Scientist: The target is the ribosomal processing cysteine protease Prp from an Oscillospiraceae bacterium: MTKVVFFADSDSRICGFEISGHSTEAEKDAEGKIVCSAVSSAAYMTANTVSDIIGDEINSEVLDGYMRIIVKHPSEASQKVLEGFKLHISELSKQYQTRITTLTEV

The starting nanobody, numbered sequentially along its chain, is: EVQLVESGGGLVQPGGSLTLSCAASGFTFSKYLMAWYRQAPGKKRELVAYISTRGTTDYMKSVKGRFTISRDNAKNSVYLQMNSLRAEDTAVYYCAASGGNSYKPYWGQGTLVTVSS

Colleague: The structures and binding effects here are all computed, so they are plausible estimates rather than measurements.

Scientist: What's the verdict on G100F in the binder's CDR3?

Colleague: Unfavourable, with weaker predicted binding. The G100 backbone hydrogen-bonds to target N59 and S60, including a main-chain pairing with S60. With phenylalanine, the binder has no reliable placement. A ring probably cannot fit so close to the target's strand.

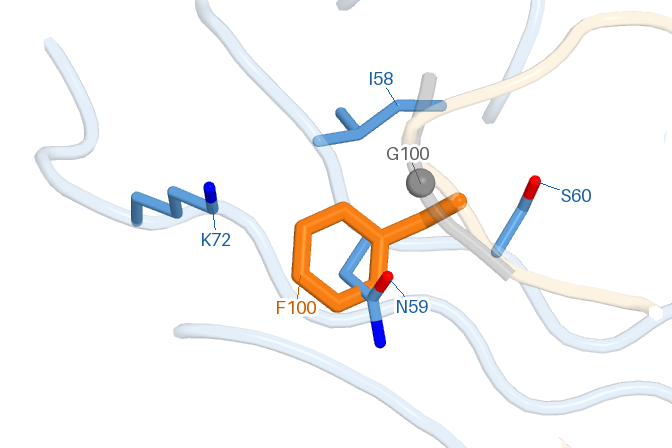
G100F, with the old residue gray, the new one orange, and target I58, N59, S60 and K72 blue. Only one of the repeated predictions is pictured each time, with dashes for its possible hydrogen bonds; some don't hold up in repeat predictions, and the text doesn't count them.

Scientist: Classify its neighbour G99R as affinity-enhancing, affinity-reducing or neutral.

Colleague: Affinity-reducing, by prediction. G99 also pairs its backbone with that of target S60. The arginine variant's position is uncertain, perhaps because a long side chain holds the backbones apart.

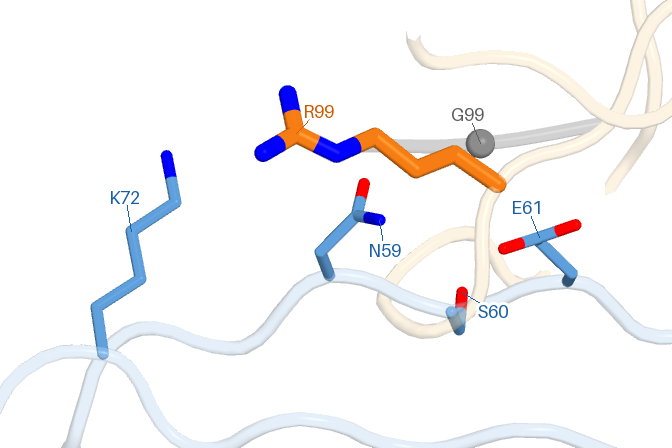
G99R with target N59, S60, E61 and K72.

Scientist: True or false: G99P makes the nanobody a weaker binder.

Colleague: True, it is predicted to weaken, and no dependable complex emerges. Proline restricts the backbone and lacks an amide hydrogen, either of which could spoil the pairing with target S60.

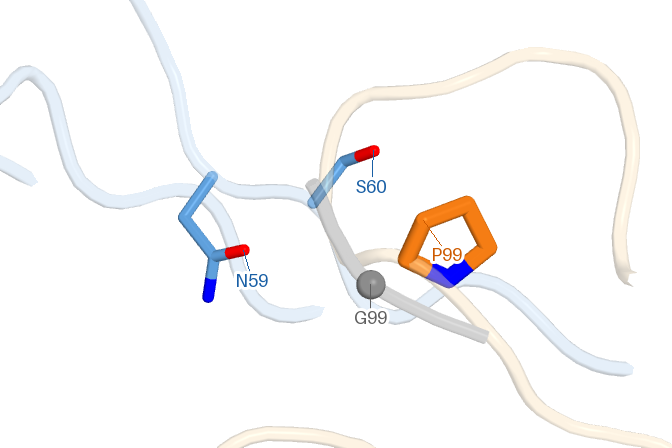
G99P with target N59 and S60.

Scientist: How does binding shift, if at all, with S98M in CDR3?

Colleague: It shifts downward in the prediction. S98 rests against target E61 and hydrogen-bonds to the backbone of V62. Methionine is longer and has no hydroxyl, which may explain why its docking is unresolved.

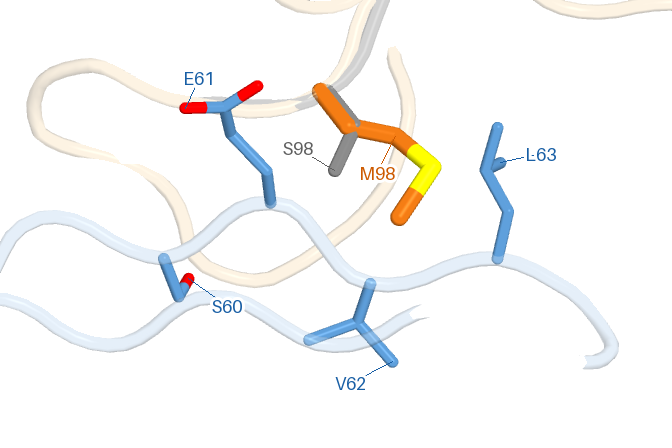
S98M with target S60, E61, V62 and L63.

Scientist: What's the verdict on L33K in CDR1 together with G99Q?

Colleague: Unfavourable: modelled binding weakens, with no clear arrangement. Lysine puts a charge where L33 packs against target E61, L63 and Y66, while glutamine adds bulk beside target S60. Either could be responsible.

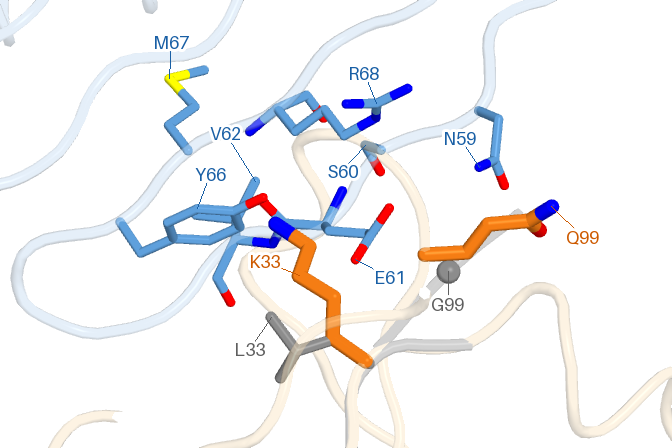
L33K and G99Q with target residues including S60, E61 and Y66.

Scientist: How would you classify L33V?

Colleague: Strongly affinity-enhancing in the prediction, making it the best design so far. Valine keeps leucine's contacts with target E61, L63 and Y66. Binder Y37, in the framework, trades packing on target L63 for a hydrogen bond to D64, and binder T53 loses its contacts with E61. The shorter hydrophobic side chain may let the surfaces settle together better. L33V carries forward.

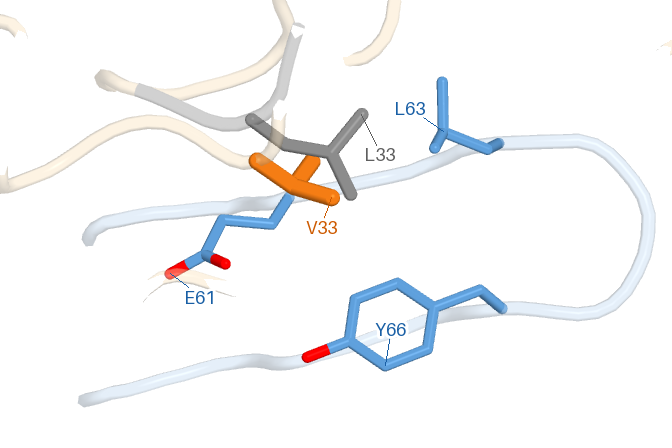
L33V with target E61, L63 and Y66.

Scientist: True or false: adding G100N weakens binding.

Colleague: True, and the predicted loss is large. Glycine's backbone bonds to target N59 and S60 give way to an uncertain complex. Asparagine can adopt some glycine-like conformations, but even its side chain seems too much here.

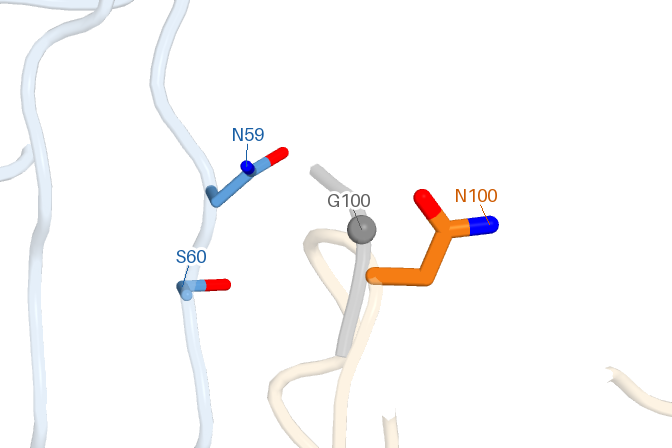
G100N with target N59 and S60.

Scientist: Can you tell me how binding shifts with G100L?

Colleague: Sharply downward, as modelled, without a trustworthy placement. Target N59 and S60 engage this residue's backbone, so leucine's hydrophobic bulk probably just obstructs the approach.

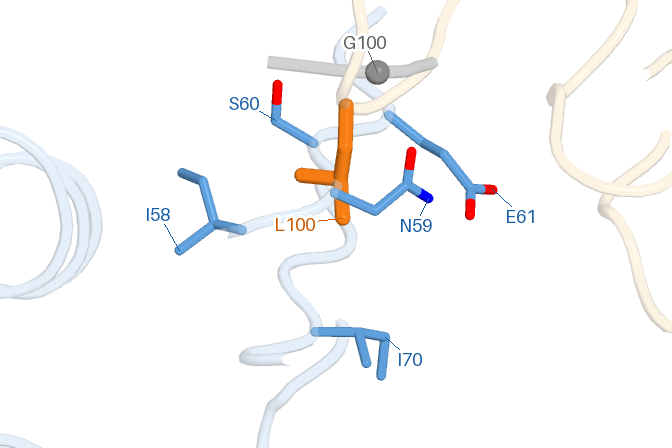
G100L with target residues including I58, N59 and S60.

Scientist: What's the verdict on S98H?

Colleague: Unfavourable, with much weaker predicted binding. In the best design so far, S98 nestles against target E61 and V62 and bonds to the V62 backbone. Histidine leaves the docking in doubt. It can form hydrogen bonds, but its ring is probably too large.

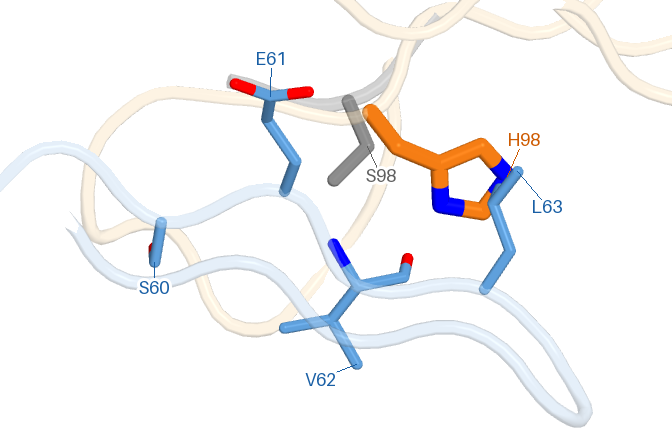
S98H with target S60, E61, V62 and L63.

Scientist: Classify A35L, in CDR1.

Colleague: Strongly affinity-reducing, by prediction. Alanine's methyl group already reaches target L63, and the leucine variant finds no convincing fit. Enlarging a residue that is already in contact likely causes crowding.

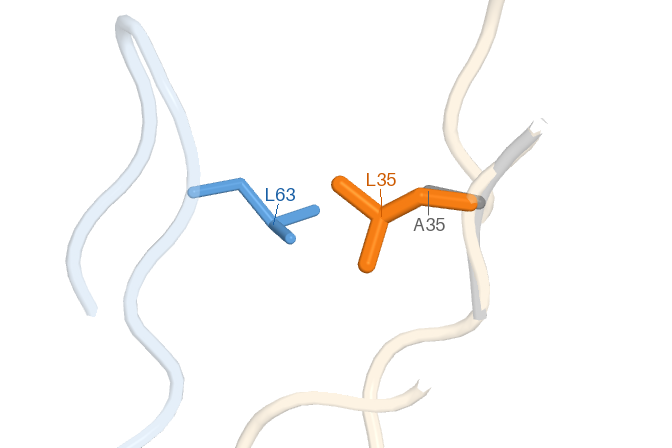
A35L with target L63.

Scientist: True or false: S98R makes a weaker binder.

Colleague: True, it is expected to be far weaker, with no settled orientation. Target E61 and D64 might seem inviting for a positive charge, but arginine presumably cannot reproduce serine's close bond to the V62 backbone.

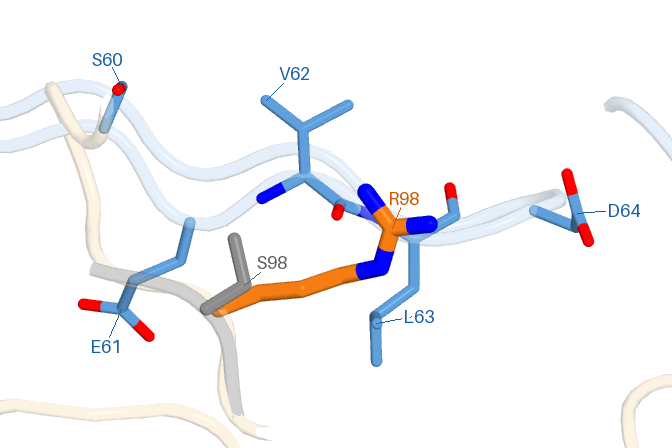
S98R with target residues including E61, V62 and D64.

Scientist: Does binding shift with T53Y in CDR2?

Colleague: It shifts steeply downward in the prediction. T53 hydrogen-bonds to target R68, whereas tyrosine's contacts cannot be assigned reliably. It keeps a hydroxyl, but on the end of a ring that may not fit.

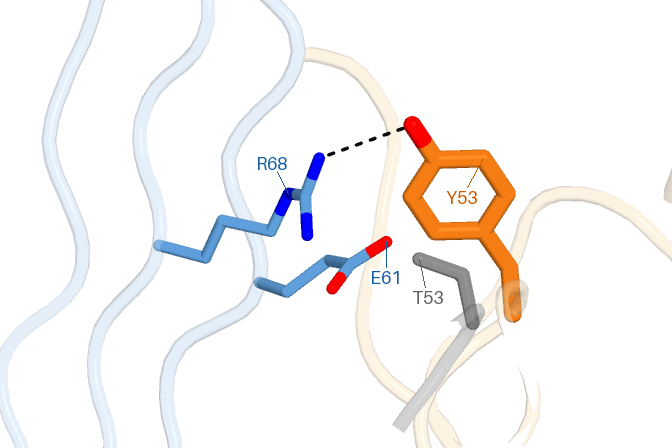
T53Y with target E61 and R68.

Scientist: What's the verdict on Y50E, also in CDR2?

Colleague: Unfavourable: computed binding is much weaker. Y50 lies against target L63 and Y66, and with glutamate the complex is poorly defined. Burying a charge on that hydrophobic patch is probably costly.

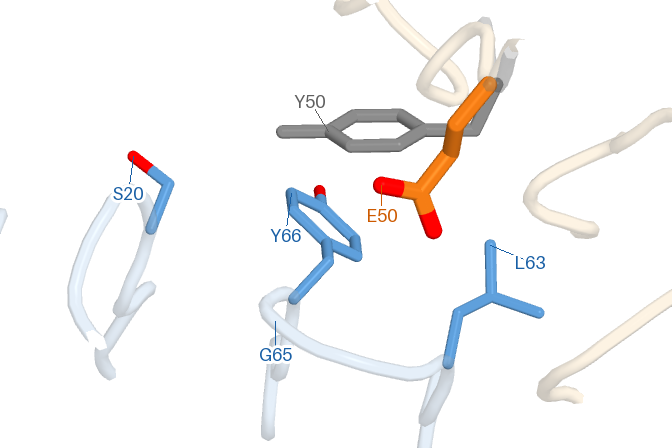
Y50E with target S20, L63, G65 and Y66.

Scientist: Classify G99R now that V33 is present.

Colleague: Strongly affinity-reducing, as modelled, and again the binder cannot be placed with confidence. The CDR1 replacement apparently does nothing to relax the need for glycine opposite target S60.

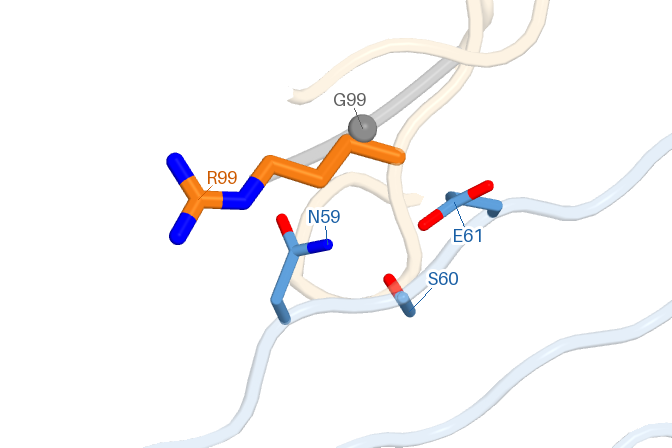
G99R with target N59, S60 and E61.

Scientist: True or false: K31D in CDR1 weakens binding.

Colleague: False, it is predicted to bind more strongly. K31 only grazes target N59 and E61, while D31 hydrogen-bonds to N59 through its backbone. Binder T53 and R54 gain packing on target E61 and R68 respectively, and binder L47 loses contact with D64. Since the new bond uses the backbone, the benefit may come from how the loop sits. K31D joins the best design so far.

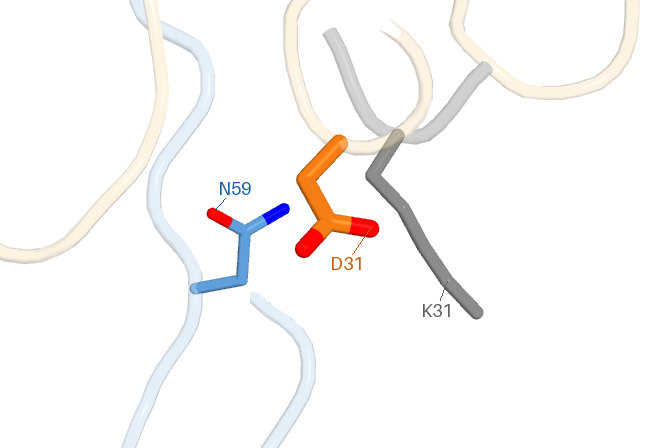
K31D with target N59.

Scientist: How does binding shift, if at all, with G100Y?

Colleague: Far downward, by prediction, with no credible bound arrangement. Like the other replacements here, tyrosine probably keeps the backbone from reaching target N59 and S60.

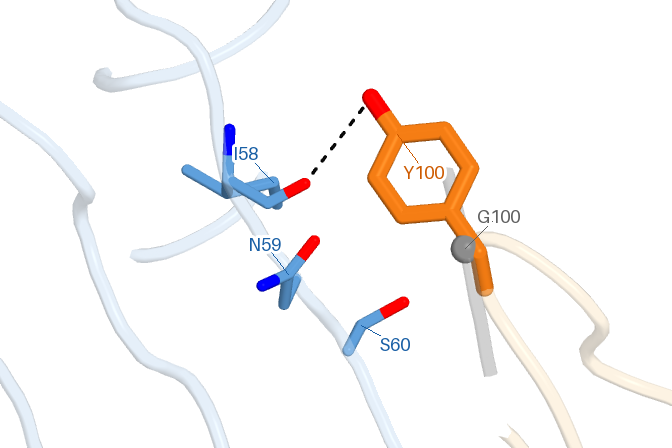
G100Y with target I58, N59 and S60.

Scientist: What's the verdict on Y103Q in CDR3?

Colleague: Unfavourable, with a large predicted loss. Y103 packs against target Y44, S60 and V62 and hydrogen-bonds to N48, bridging a helix and a strand. Glutamine keeps all but the S60 contact. Elsewhere, binder Y37 loses a bond to target D64, and binder T53 its packing on E61. The N48 bond survives, which suggests that the ring's broad surface matters.

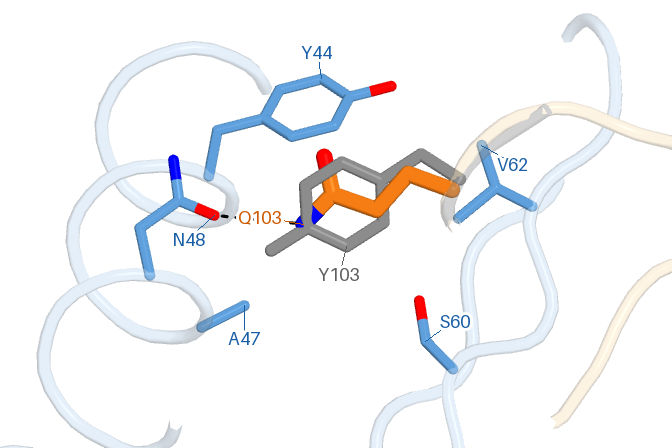
Y103Q with target Y44, A47, N48, S60 and V62.

Scientist: Classify T53S.

Colleague: Affinity-enhancing in the prediction. T53 at this stage hydrogen-bonds to target E61 and R68 and packs against E61. Serine keeps those bonds and exchanges the packing for a bond from its backbone to E61. The backbone of binder V33 also bonds to E61, and binder S52 meets target Y66, though binder Y37 loses its bond to the D64 backbone. Removing a methyl may let the loop sit closer. T53S is kept.

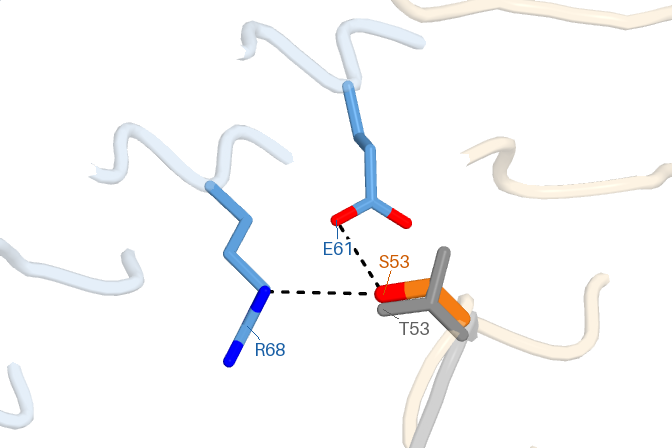
T53S with target E61 and R68.

Scientist: True or false: Y50L with S52G, both in CDR2, makes a weaker binder.

Colleague: False, modelled binding strengthens, and both are kept. L50 retains tyrosine's contact with target Y66 but not L63. S52 packed against Y66, while G52 only brushes it and E61. Binder T56 gains packing and a hydrogen bond with target E18, and binder Y37 packs against D64. Binder A35 loses its contact with L63, and binder S53 its bond to R68. Smaller residues may let CDR2 reseat, but neither replacement can be credited alone.

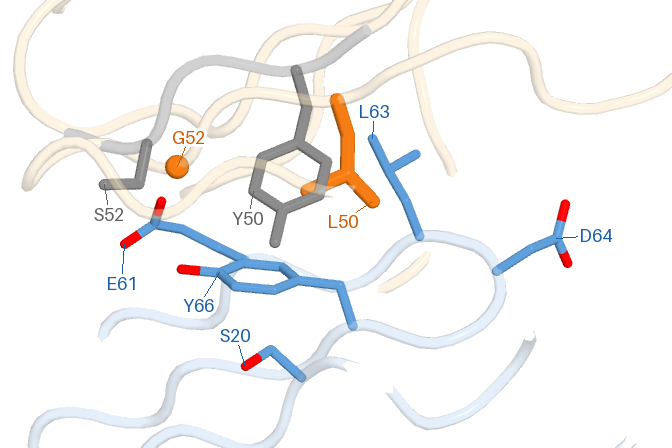
Y50L and S52G with target residues including E61, L63, D64 and Y66.

Scientist: Which design is best overall?

Colleague: The one carrying K31D, L33V, Y50L, S52G and T53S. Its interface is confidently modelled, and it is predicted to bind far better than the start. Its sequence is: EVQLVESGGGLVQPGGSLTLSCAASGFTFSDYVMAWYRQAPGKKRELVALIGSRGTTDYMKSVKGRFTISRDNAKNSVYLQMNSLRAEDTAVYYCAASGGNSYKPYWGQGTLVTVSS

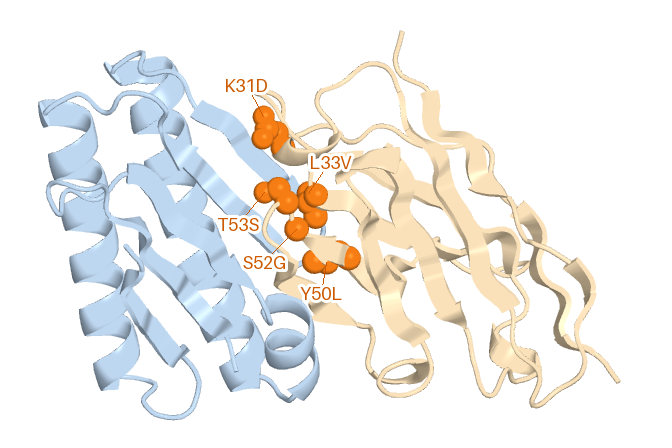
The final complex, with the target pale blue, the binder pale orange and side chains that differ from the start as orange spheres.

Scientist: What does this target want from a binder?

Colleague: The predictions favour a close fit along the target strand from N59 to L63. In the binder's CDR3, that means glycine at 99 and 100, serine at 98 to bond with the target's V62 backbone, and tyrosine at 103 to span target Y44, N48, S60 and V62.

Around target L63 and Y66, they favour compact hydrophobic binder residues: valine at 33, alanine at 35, and leucine at 50 when paired with glycine at 52. Polar contacts complete the interface, with binder D31 bonding through its backbone to target N59, binder S53 to E61, binder Y37 to D64 and binder T56 to E18.

They disfavour replacing the binder's glycines at 99 and 100, adding bulk at 35, 53 or 98, putting a negative charge at 50, or giving up the aromatic ring at 103.